# Replacements in a minibinder against dTDP-4-dehydrorhamnose 3,5-epimerase

The target was bacterial dTDP-4-dehydrorhamnose 3,5-epimerase.

Target sequence: MNTSGRLKIIEFKISGLWAFSPRIFSDDRGYFFELWNKNTYKDLGLDVNFVQDNVSFSKHGVLRGLHFQNPQPQGKLITVLDGEIFDVAVDLRASSPTFGMWESIIISSQNRIQFYVPPGFAHGFLVLSNHALVHYKCTDFYCPAAETTLLWDDPDVAINWPLNNPILSKKDLEGSRLKDLPKSKLFE

Starting binder: MLDDFDLSDETKDILKDFVKEAKEEGKELESANAQDFDGQVILTLQFVYNKDDDDIEYLAGVSFFVDEDDKIKLLSVYGNVSDELLDKVR

Here is the predicted structure of the unmutated complex.
């Protein structure tokens, strides 16, 4: 089995965001890479316990987000198993110097980048490819009573989405503006 | 790598200068990929770099919209890309 590339780390300006490009082992039969290895990622500085895994399948132009939970905040490790997405995290930590700012990253089954969004952020993505199969691990369980949606096109957050007319659920279309979120929903 | 894309000569020169200046910051171009999404093209440049003596490789990247006139508009930045370097493309 041939090794392709080395483990790589992606730095972000907004504190707490992590991304990784894993080592890929390949030969003429196919490829293998570790989706999660608690010891390897702990050695890199990501020491978290994931308790729930989710998969979504979405068509081109679907936008999901921006989602968060409080109480029971979730850290999420996002991997694209097939396709390509424009993935976004928005800082909702009210004491942060980067509160209300966002970062994005294009992650795909071609680049194999994994994106970690810690508790305290809203998360969403836009499907760029024809379809996307997205897997993510969560550090806490889904709690519908604690779930809140930040409005995807909030003009104060001003995310540069690469598609003007994405396809959203009713819930996501009816998300709250950042300025309208009660302080009890924000993080420290 | 950039010459493989259907871009105007002006845009290619801007991107070649960007890649050259990234290299002066110690960032080597690893890949350039273009994807067509609903008639709009997104071009992503990925760079690798190291910090001092560690064995860790780091990635940085920039993505651009490419419009119908082959002009670029900065879409996203990830990793450690200096503001001075970004000023050349925003």
């Amino acid at each position: 089995m041939n090794t392709s590339g080395r483990l790589k780390i992606i730095e972000f300006k907004i504190s707490g965001l992590w991304a990784f490009s894993p080592r890929i082992f390949s030969d003429d039969r196919g490829y293998f890479f570790e989706l999660w290895n608690k010891n390897t990622y702990k050695d890199l500085g990501l020491d978290v316990n994931f308790v729930q895994d989710n998969v979504s399948f979405s068509k081109h132009g679907v936008l999901r987000g921006l989602h968060f939970q409080n109480p029971q905040p979730q850290g999420k490790l996002i991997t694209v198993l097939d396709g390509e997405i424009f993935d976004v995290a928005v800082d909702l930590r009210a004491s942060s110097p980067t509160f209300g700012m966002w970062e994005s990253i294009i992650i795909s089954s071609q680049n194999r980048i994994q994106f970690y969004v810690p508790p305290g952020f809203a998360h969403g993505f836009l499907v760029l490819s024809n379809h996307a199969l997205v897997h993510y691990k969560c550090t806490d369980f889904y709690c519908p009573a604690a779930e809140t949606t930040l409005l995807w096109d909030d003009p104060d957050v001003a995310i540069n989405w690469p598609l003007n007319n994405p396809i959203l659920s009713k819930k996501d279309l009816e998300g709250s503006r950042l300025k309208d979120l009660p302080k009890s929903k924000l993080f420290e | 790598m950039l010459d493989d894309f259907d871009l105007s000569d002006e845009t290619k020169d801007i991107l070649k200068d960007f890649v050259k200046e990234a290299k002066e910051e110690g960032k080597e171009l690893e890949s350039a990929n273009a994807q067509d999404f609903d008639g709009q093209v997104i071009l992503t440049l990925q760079f690798v770099y190291n910090k001092d003596d560690d064995d860790i490789e780091y990635l940085a990247g920039v993505s651009f919209f490419v419009d119908e006139d082959d002009k670029i508009k900065l879409l996203s930045v990830y990793g450690n890309v200096s503001d001075e370097l970004l000023d050349k493309v925003r």

All structures and outcomes here were predicted from a modeled interface, not measured.

## F37M and Q40I

Binder Phe37 rested against target His60 and Leu128, while binder Gln40 grazed target Pro162. The double mutant ranked about level with the starting design, which remained the baseline. Met37 lay against target Leu128 and Ser129, and Ile40 just reached target Leu163, apparently exchanging one set of contacts for a comparable one.

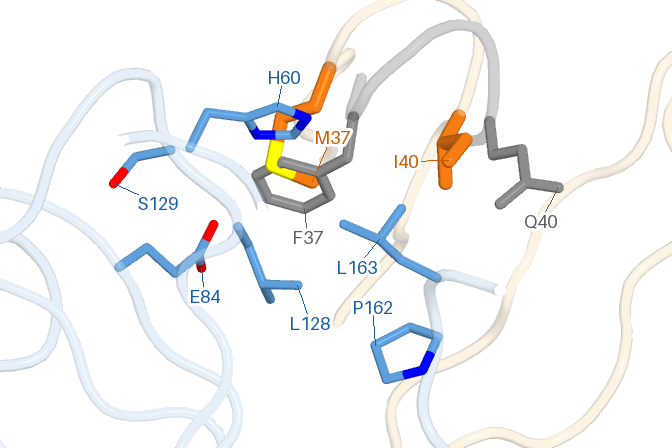
F37M and Q40I, with old side chains gray, new ones orange, and target residues including His60, Leu128 and Pro162 blue. Each close-up shows one of several predicted models, with close polar atoms joined by dashes; the text follows the consensus of the predictions, so the two can differ.

## D55L

Asp55, in a binder loop, made a backbone hydrogen bond to target Arg6. Leucine was predicted to be tolerated, without gain, and was not kept. The bond persisted, probably because it did not require a particular side chain.

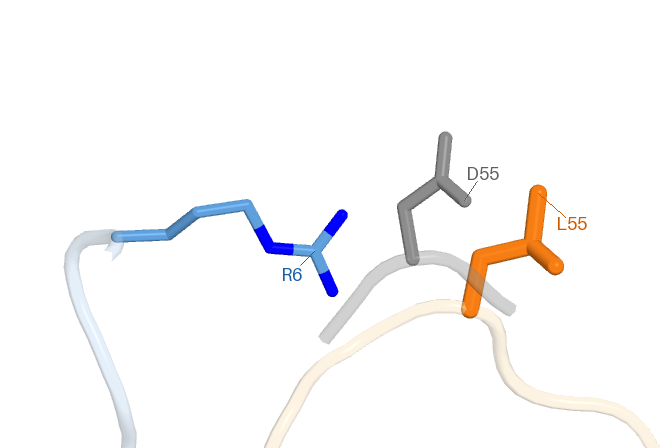
D55L beside target Arg6.

## Y49R and L59N

Tyr49, on the binder's second strand, hydrogen-bonded to target Glu11. Leu59, on its third, packed against target Lys8 and Ile10 and paired backbones with Ile9. This mutant ranked far worse. It could not be placed reliably on the target, so its contacts were unknown. Losing nonpolar packing beside the paired strands may have hurt, but neither replacement was tested alone.

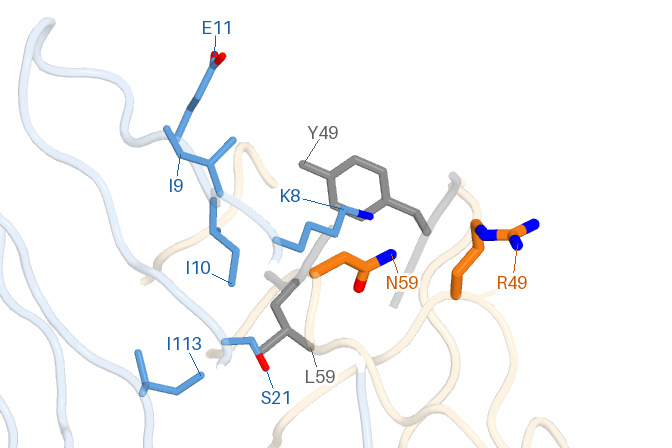
Y49R and L59N with target Lys8, Ile9, Ile10 and Glu11.

## Y58K

On the binder's third strand, Tyr58 lay against target Ile9 and Glu11. Lysine ranked better, and the mutant became the baseline.

Lys58 packed against Glu11 and formed a salt bridge with it, while binder Lys51 lost its own bridge to that residue. Binder Asp55 and Glu57 gained backbone pairing with target Leu7, and binder Asp54 a backbone hydrogen bond to target Arg6. A flexible, positive side chain suits an acidic neighbor, but since one bridge replaced another, the benefit may have owed as much to the extended pairing.

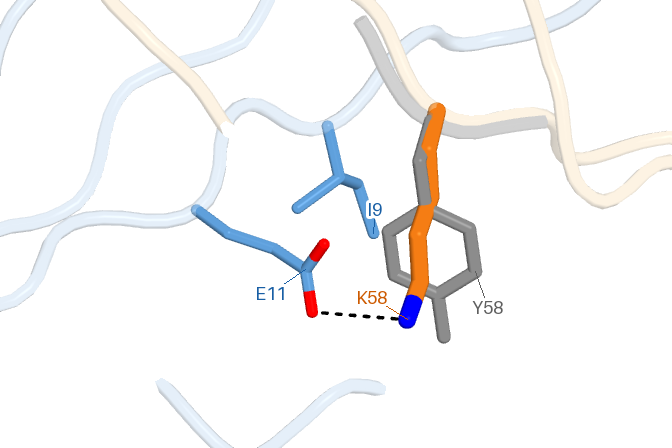
Y58K with target Ile9 and Glu11.

## F37I and K51L

In this baseline, binder Phe37 touched target Leu128, and binder Lys51 sat near the similarly charged target Arg6. Replacing both left the ranking essentially unchanged, and the baseline stood. Ile37 still met Leu128, while Leu51 had no lasting target contact. Any relief of charge repulsion may have been small or offset as hydrogen bonds shifted elsewhere.

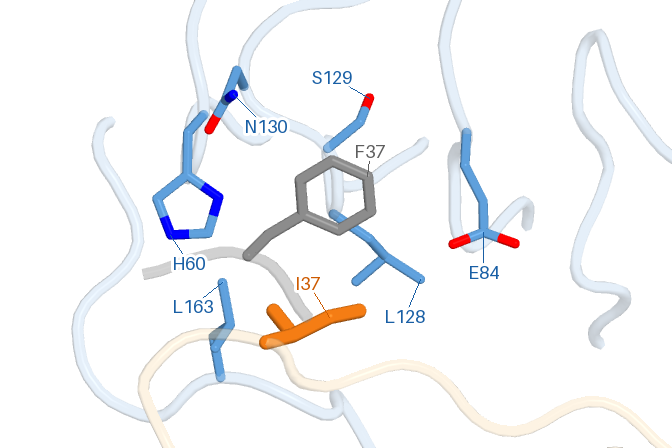
F37I near target His60, Glu84 and Leu128.

## Q35R

Gln35, on the binder's first strand, hydrogen-bonded to target Gln110. The replacement was predicted to be advantageous and was carried forward. Arg35 formed a salt bridge with target Glu84 and packed against Glu84, Leu128 and Ser129. Arginine probably suited this patch by combining a complementary charge with a long stem for packing. Binder Phe37 also gained contact with target Pro162, and binder Ser76 bonded to the backbone of target Ser104.

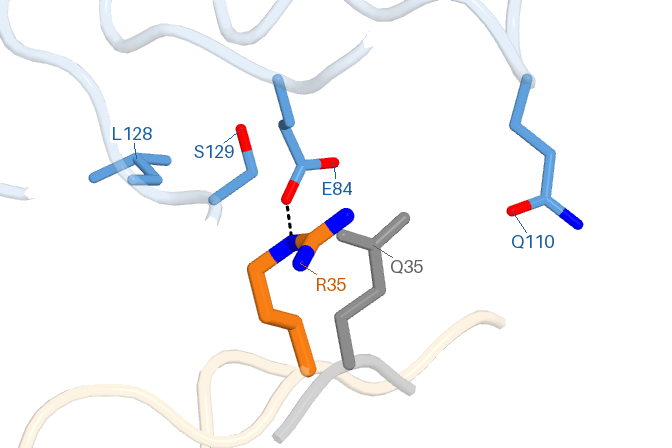
Q35R among target Glu84, Gln110, Leu128 and Ser129.

## F37W

Binder Phe37 now nestled among target His60, Leu128, Pro162 and Leu163. Tryptophan ranked about the same and was not adopted. It hydrogen-bonded to target Glu84 and lay against Glu84, Leu128 and Ser129, while binder Ser76 lost its bonds to target Ser104. The larger ring seemed to redistribute contacts without net benefit.

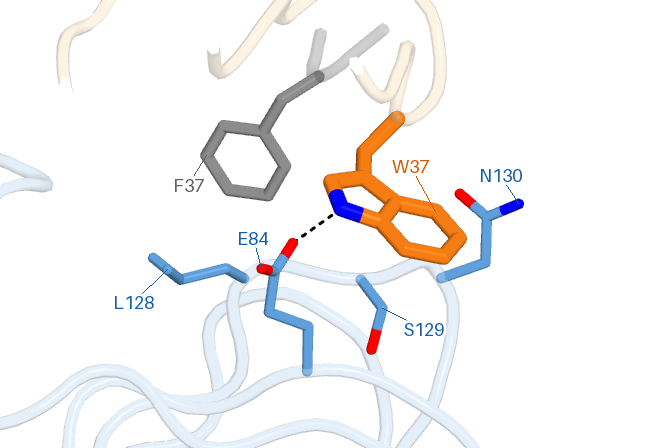
F37W near target Glu84, Leu128 and Ser129, with the old binder laid onto the new pose.

## D55Q

Binder Asp55 paired its backbone with that of target Leu7. Glutamine was predicted to be damaging. The pairing survived, so the contacts did not explain the result. Losing negative charge near target Arg6 and Arg23 might have mattered in this baseline, although uncharged leucine had been tolerated in the starting design.

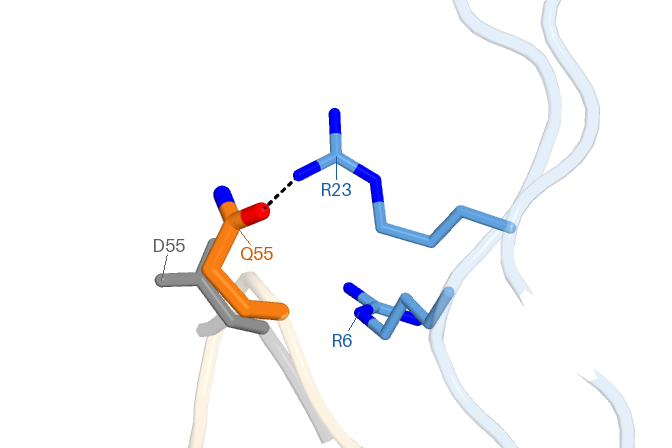
D55Q with target Arg6 and Arg23.

## F65R and L75V

Phe65, on the binder's third strand, brushed target Pro162, and Leu75, on its fourth, packed against target Phe86 and Pro162. The pair ranked worse than the baseline. Arg65 only skimmed target Trp161 and Pro162, while Val75 kept Pro162 but lost Phe86. Either shortening the leucine or placing a charge beside this nonpolar patch could have been responsible.

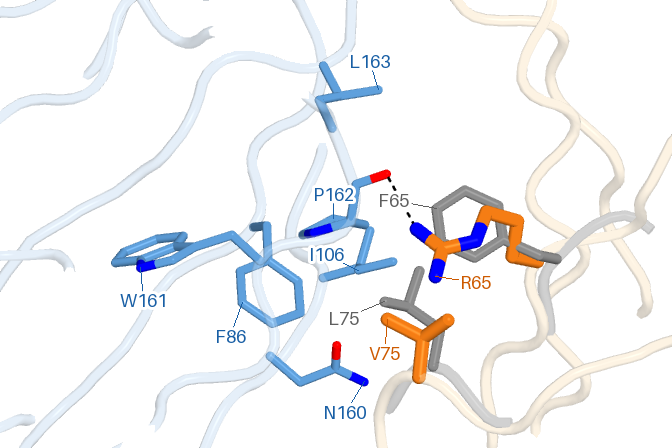
F65R and L75V near target Phe86, Trp161 and Pro162.

## G39D and F65I

Gly39, in a binder loop, had no stable target contact, and binder Phe65 met target Pro162 only lightly. This mutant ranked better, so both replacements entered the baseline.

Ile65 packed against Pro162, suggesting that a branched aliphatic side chain fitted the proline ring well. Binder Gln46 gained a hydrogen bond to target Asn111, and binder Leu75 a backbone hydrogen bond to target Asn160. Asp39 found no consistent partner, but an indirect contribution could not be excluded.

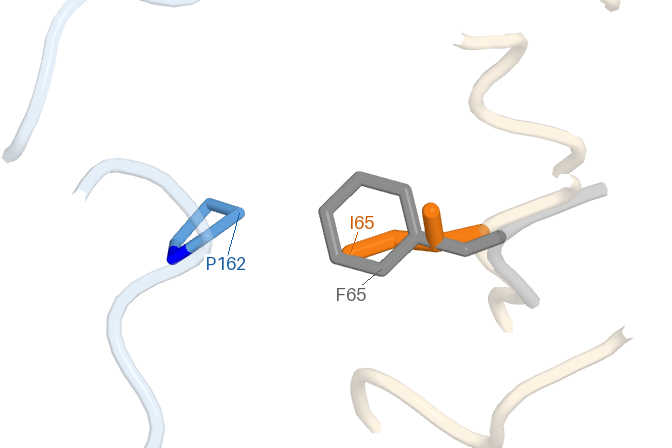
F65I beside target Pro162.

## I42R

Ile42, on the binder's second strand, leaned on target Leu128. With arginine there, the design ranked far worse. Arg42 kept that contact and formed a salt bridge with target Glu84, but binder Arg35 lost its packing against target Glu84, Leu128 and Ser129. The arginines probably competed for one site, so the new bridge came at a neighbor's expense.

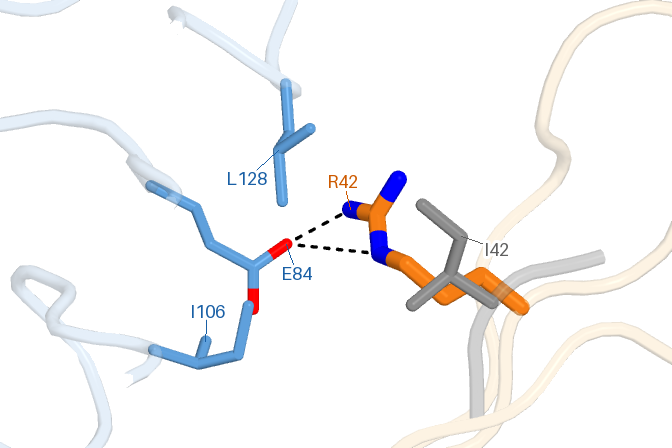
I42R with target Glu84, Ile106 and Leu128.

## K58Y and L75V

Binder Lys58 bridged to target Glu11, while binder Leu75 contacted target Phe86, Pro162 and Asn160. Together the replacements were predicted to be damaging. Tyr58 returned to target Ile9 and Glu11, and Val75 made only glancing contacts. Undoing the earlier gain at position 58 plausibly contributed, as did thinner packing: both mutants containing Val75 ranked worse, though neither isolated it.

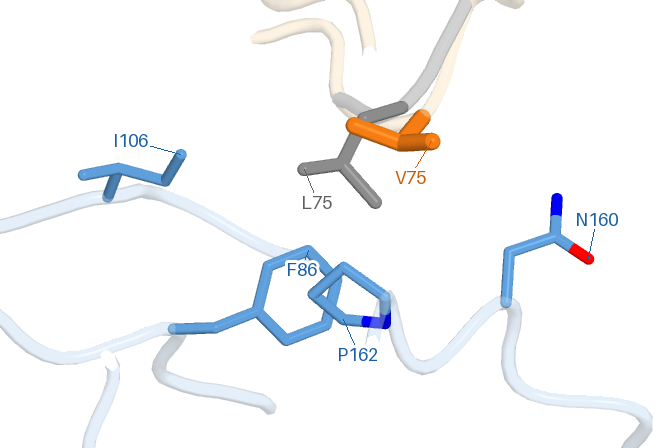
L75V near target Phe86, Asn160 and Pro162.

## E57T and Y78G

Binder Glu57 lay along target Arg6 and Lys8 and paired backbones with Leu7 and Ile9. Binder Tyr78 covered target Ile10 and Ile105. The mutant ranked far worse. Thr57 retained only the Lys8 and Ile9 contacts, and Gly78 scarcely reached the target. Shorter strand pairing and removal of the ring were both plausible causes, and glycine also tends to destabilize strands.

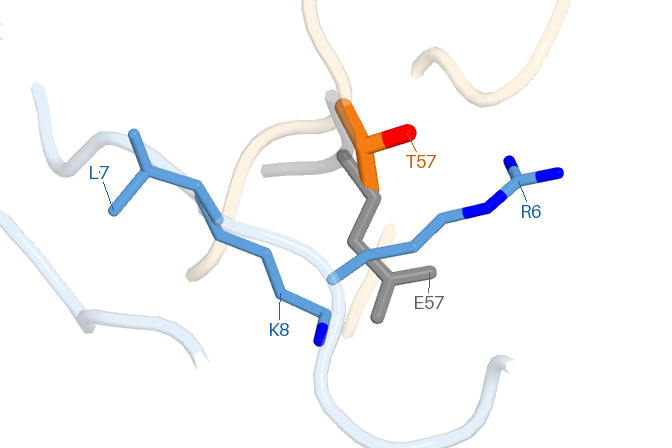
E57T alongside target Arg6, Leu7 and Lys8.

## Y78H

Tyr78, on the binder's fourth strand, rested on target Ile10 and Ile105. Histidine made no appreciable difference to the ranking and was not retained. It touched both isoleucines, suggesting that a smaller ring could do the same job.

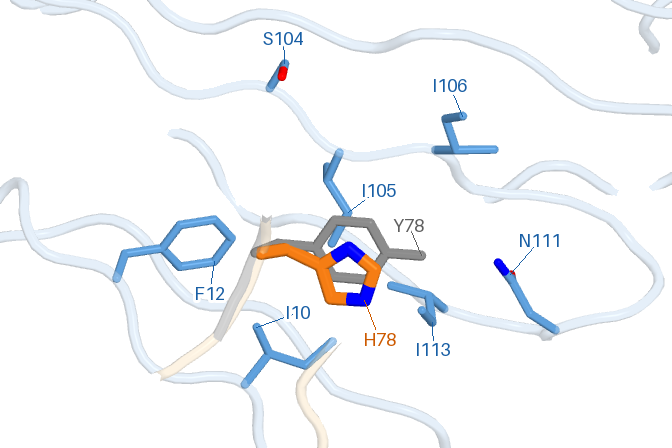
Y78H near target Ile10, Phe12 and Ile105.

## T44Q

Thr44, on the binder's second strand, made marginal contact with target Ile106. The glutamine mutant ranked worse. Gln44 packed more fully against Ile106, while binder Gln46 lost its hydrogen bond to target Asn111. That bond had also vanished in the tolerated Y78H mutant, so the contacts left this decline unexplained.

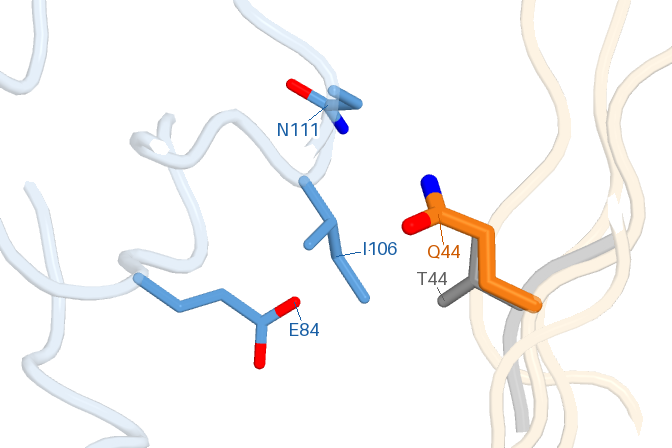
T44Q with target Glu84, Ile106 and Asn111.

## Y78F

This replacement removed the hydroxyl from binder Tyr78, which contacted target Ile10 and Ile105. It was predicted to be tolerated, leaving the baseline in place. Phe78 kept both contacts and added target Ile113, implying that the hydroxyl was dispensable.

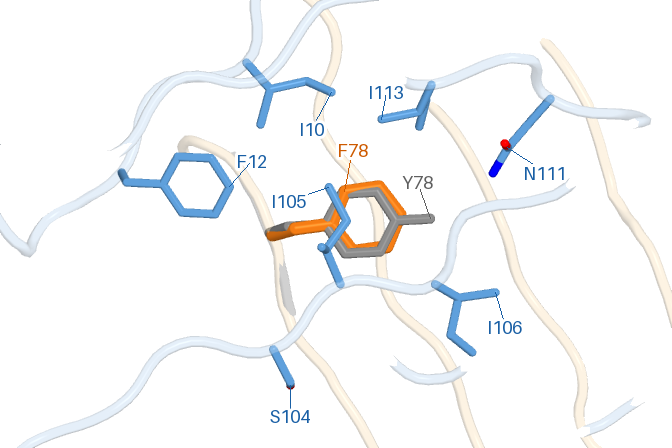
Y78F near target Ile10, Ile105 and Ile113.

## K58H

Binder Lys58 both packed against and bridged to target Glu11. Histidine ranked on a par with lysine, which stayed. His58 preserved the packing, and binder Lys51 resumed the salt bridge, perhaps compensating. Binder Asp55 lost its pairing with target Leu7, so neither that bond nor a bridge from position 58 itself appeared essential.

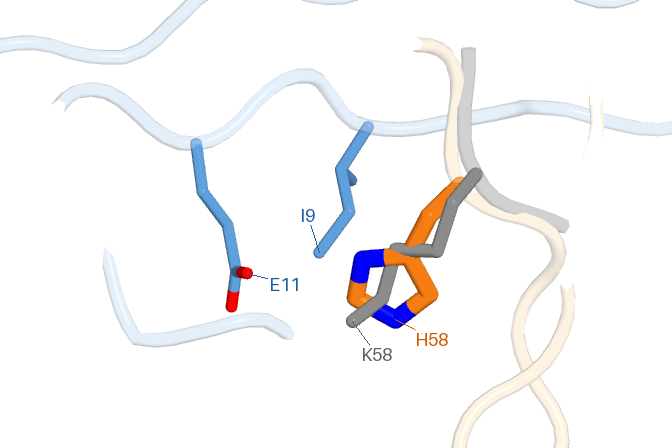
K58H with target Ile9 and Glu11.

## D55L and K58G

In the baseline, binder Asp55 paired with target Leu7 and formed a salt bridge with target Arg23, while binder Lys58 engaged target Glu11. The combination ranked worse. Leu55 only grazed target Arg6 and Leu7, and Gly58 hardly met target Ile9. Binder Lys51 again bridged to Glu11, but this apparently could not make up for the contacts lost at the two positions.

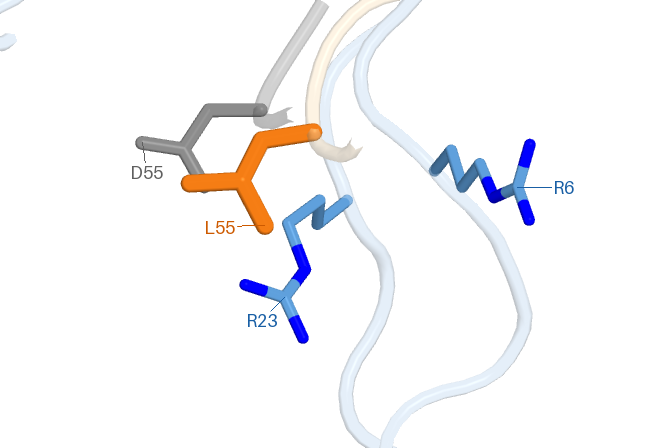
D55L with target Arg6 and Arg23.

## The final design

The best design carried Q35R, G39D, Y58K and F65I. It ranked far better than the start, and its interface was predicted with confidence.

Final binder: MLDDFDLSDETKDILKDFVKEAKEEGKELESANARDFDDQVILTLQFVYNKDDDDIEKLAGVSFIVDEDDKIKLLSVYGNVSDELLDKVR

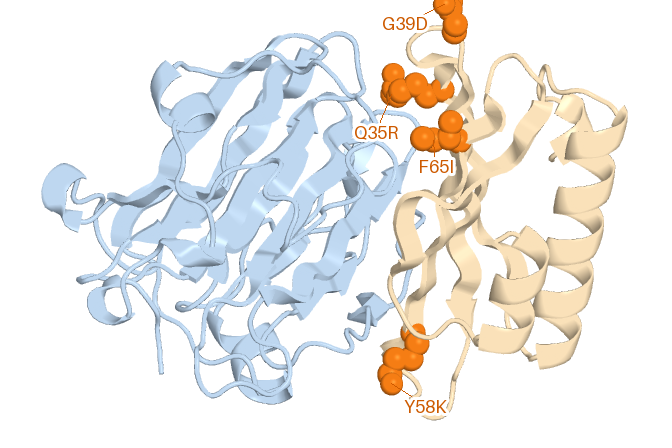
The final complex, with the target pale blue, the binder pale orange, and side chains differing from the start as orange spheres.

## What this target wanted from a binder

The predictions favored a binder whose backbone at positions 55, 57 and 59 paired with target Leu7 and Ile9, with Leu59 packing alongside. They also favored complementary charges: binder Arg35 at target Glu84, binder Asp55 near target Arg23, and binder Lys58 at target Glu11, where histidine served about equally well.

For nonpolar patches, the favored design placed binder Ile42 on target Leu128, binder Ile65 on target Pro162, and binder Leu75 across target Phe86 and Pro162. Binder position 78 accepted tyrosine, phenylalanine or histidine over target Ile10 and Ile105, and binder position 37 tolerated several hydrophobic side chains.

On the binder, the predictions argued against a competing arginine at 42 and glutamine at 44 or 55. With less certainty, because these came in pairs, they also disfavored glycine at 58 or 78, valine at 75, threonine at 57, asparagine at 59, and arginine at 49 or 65.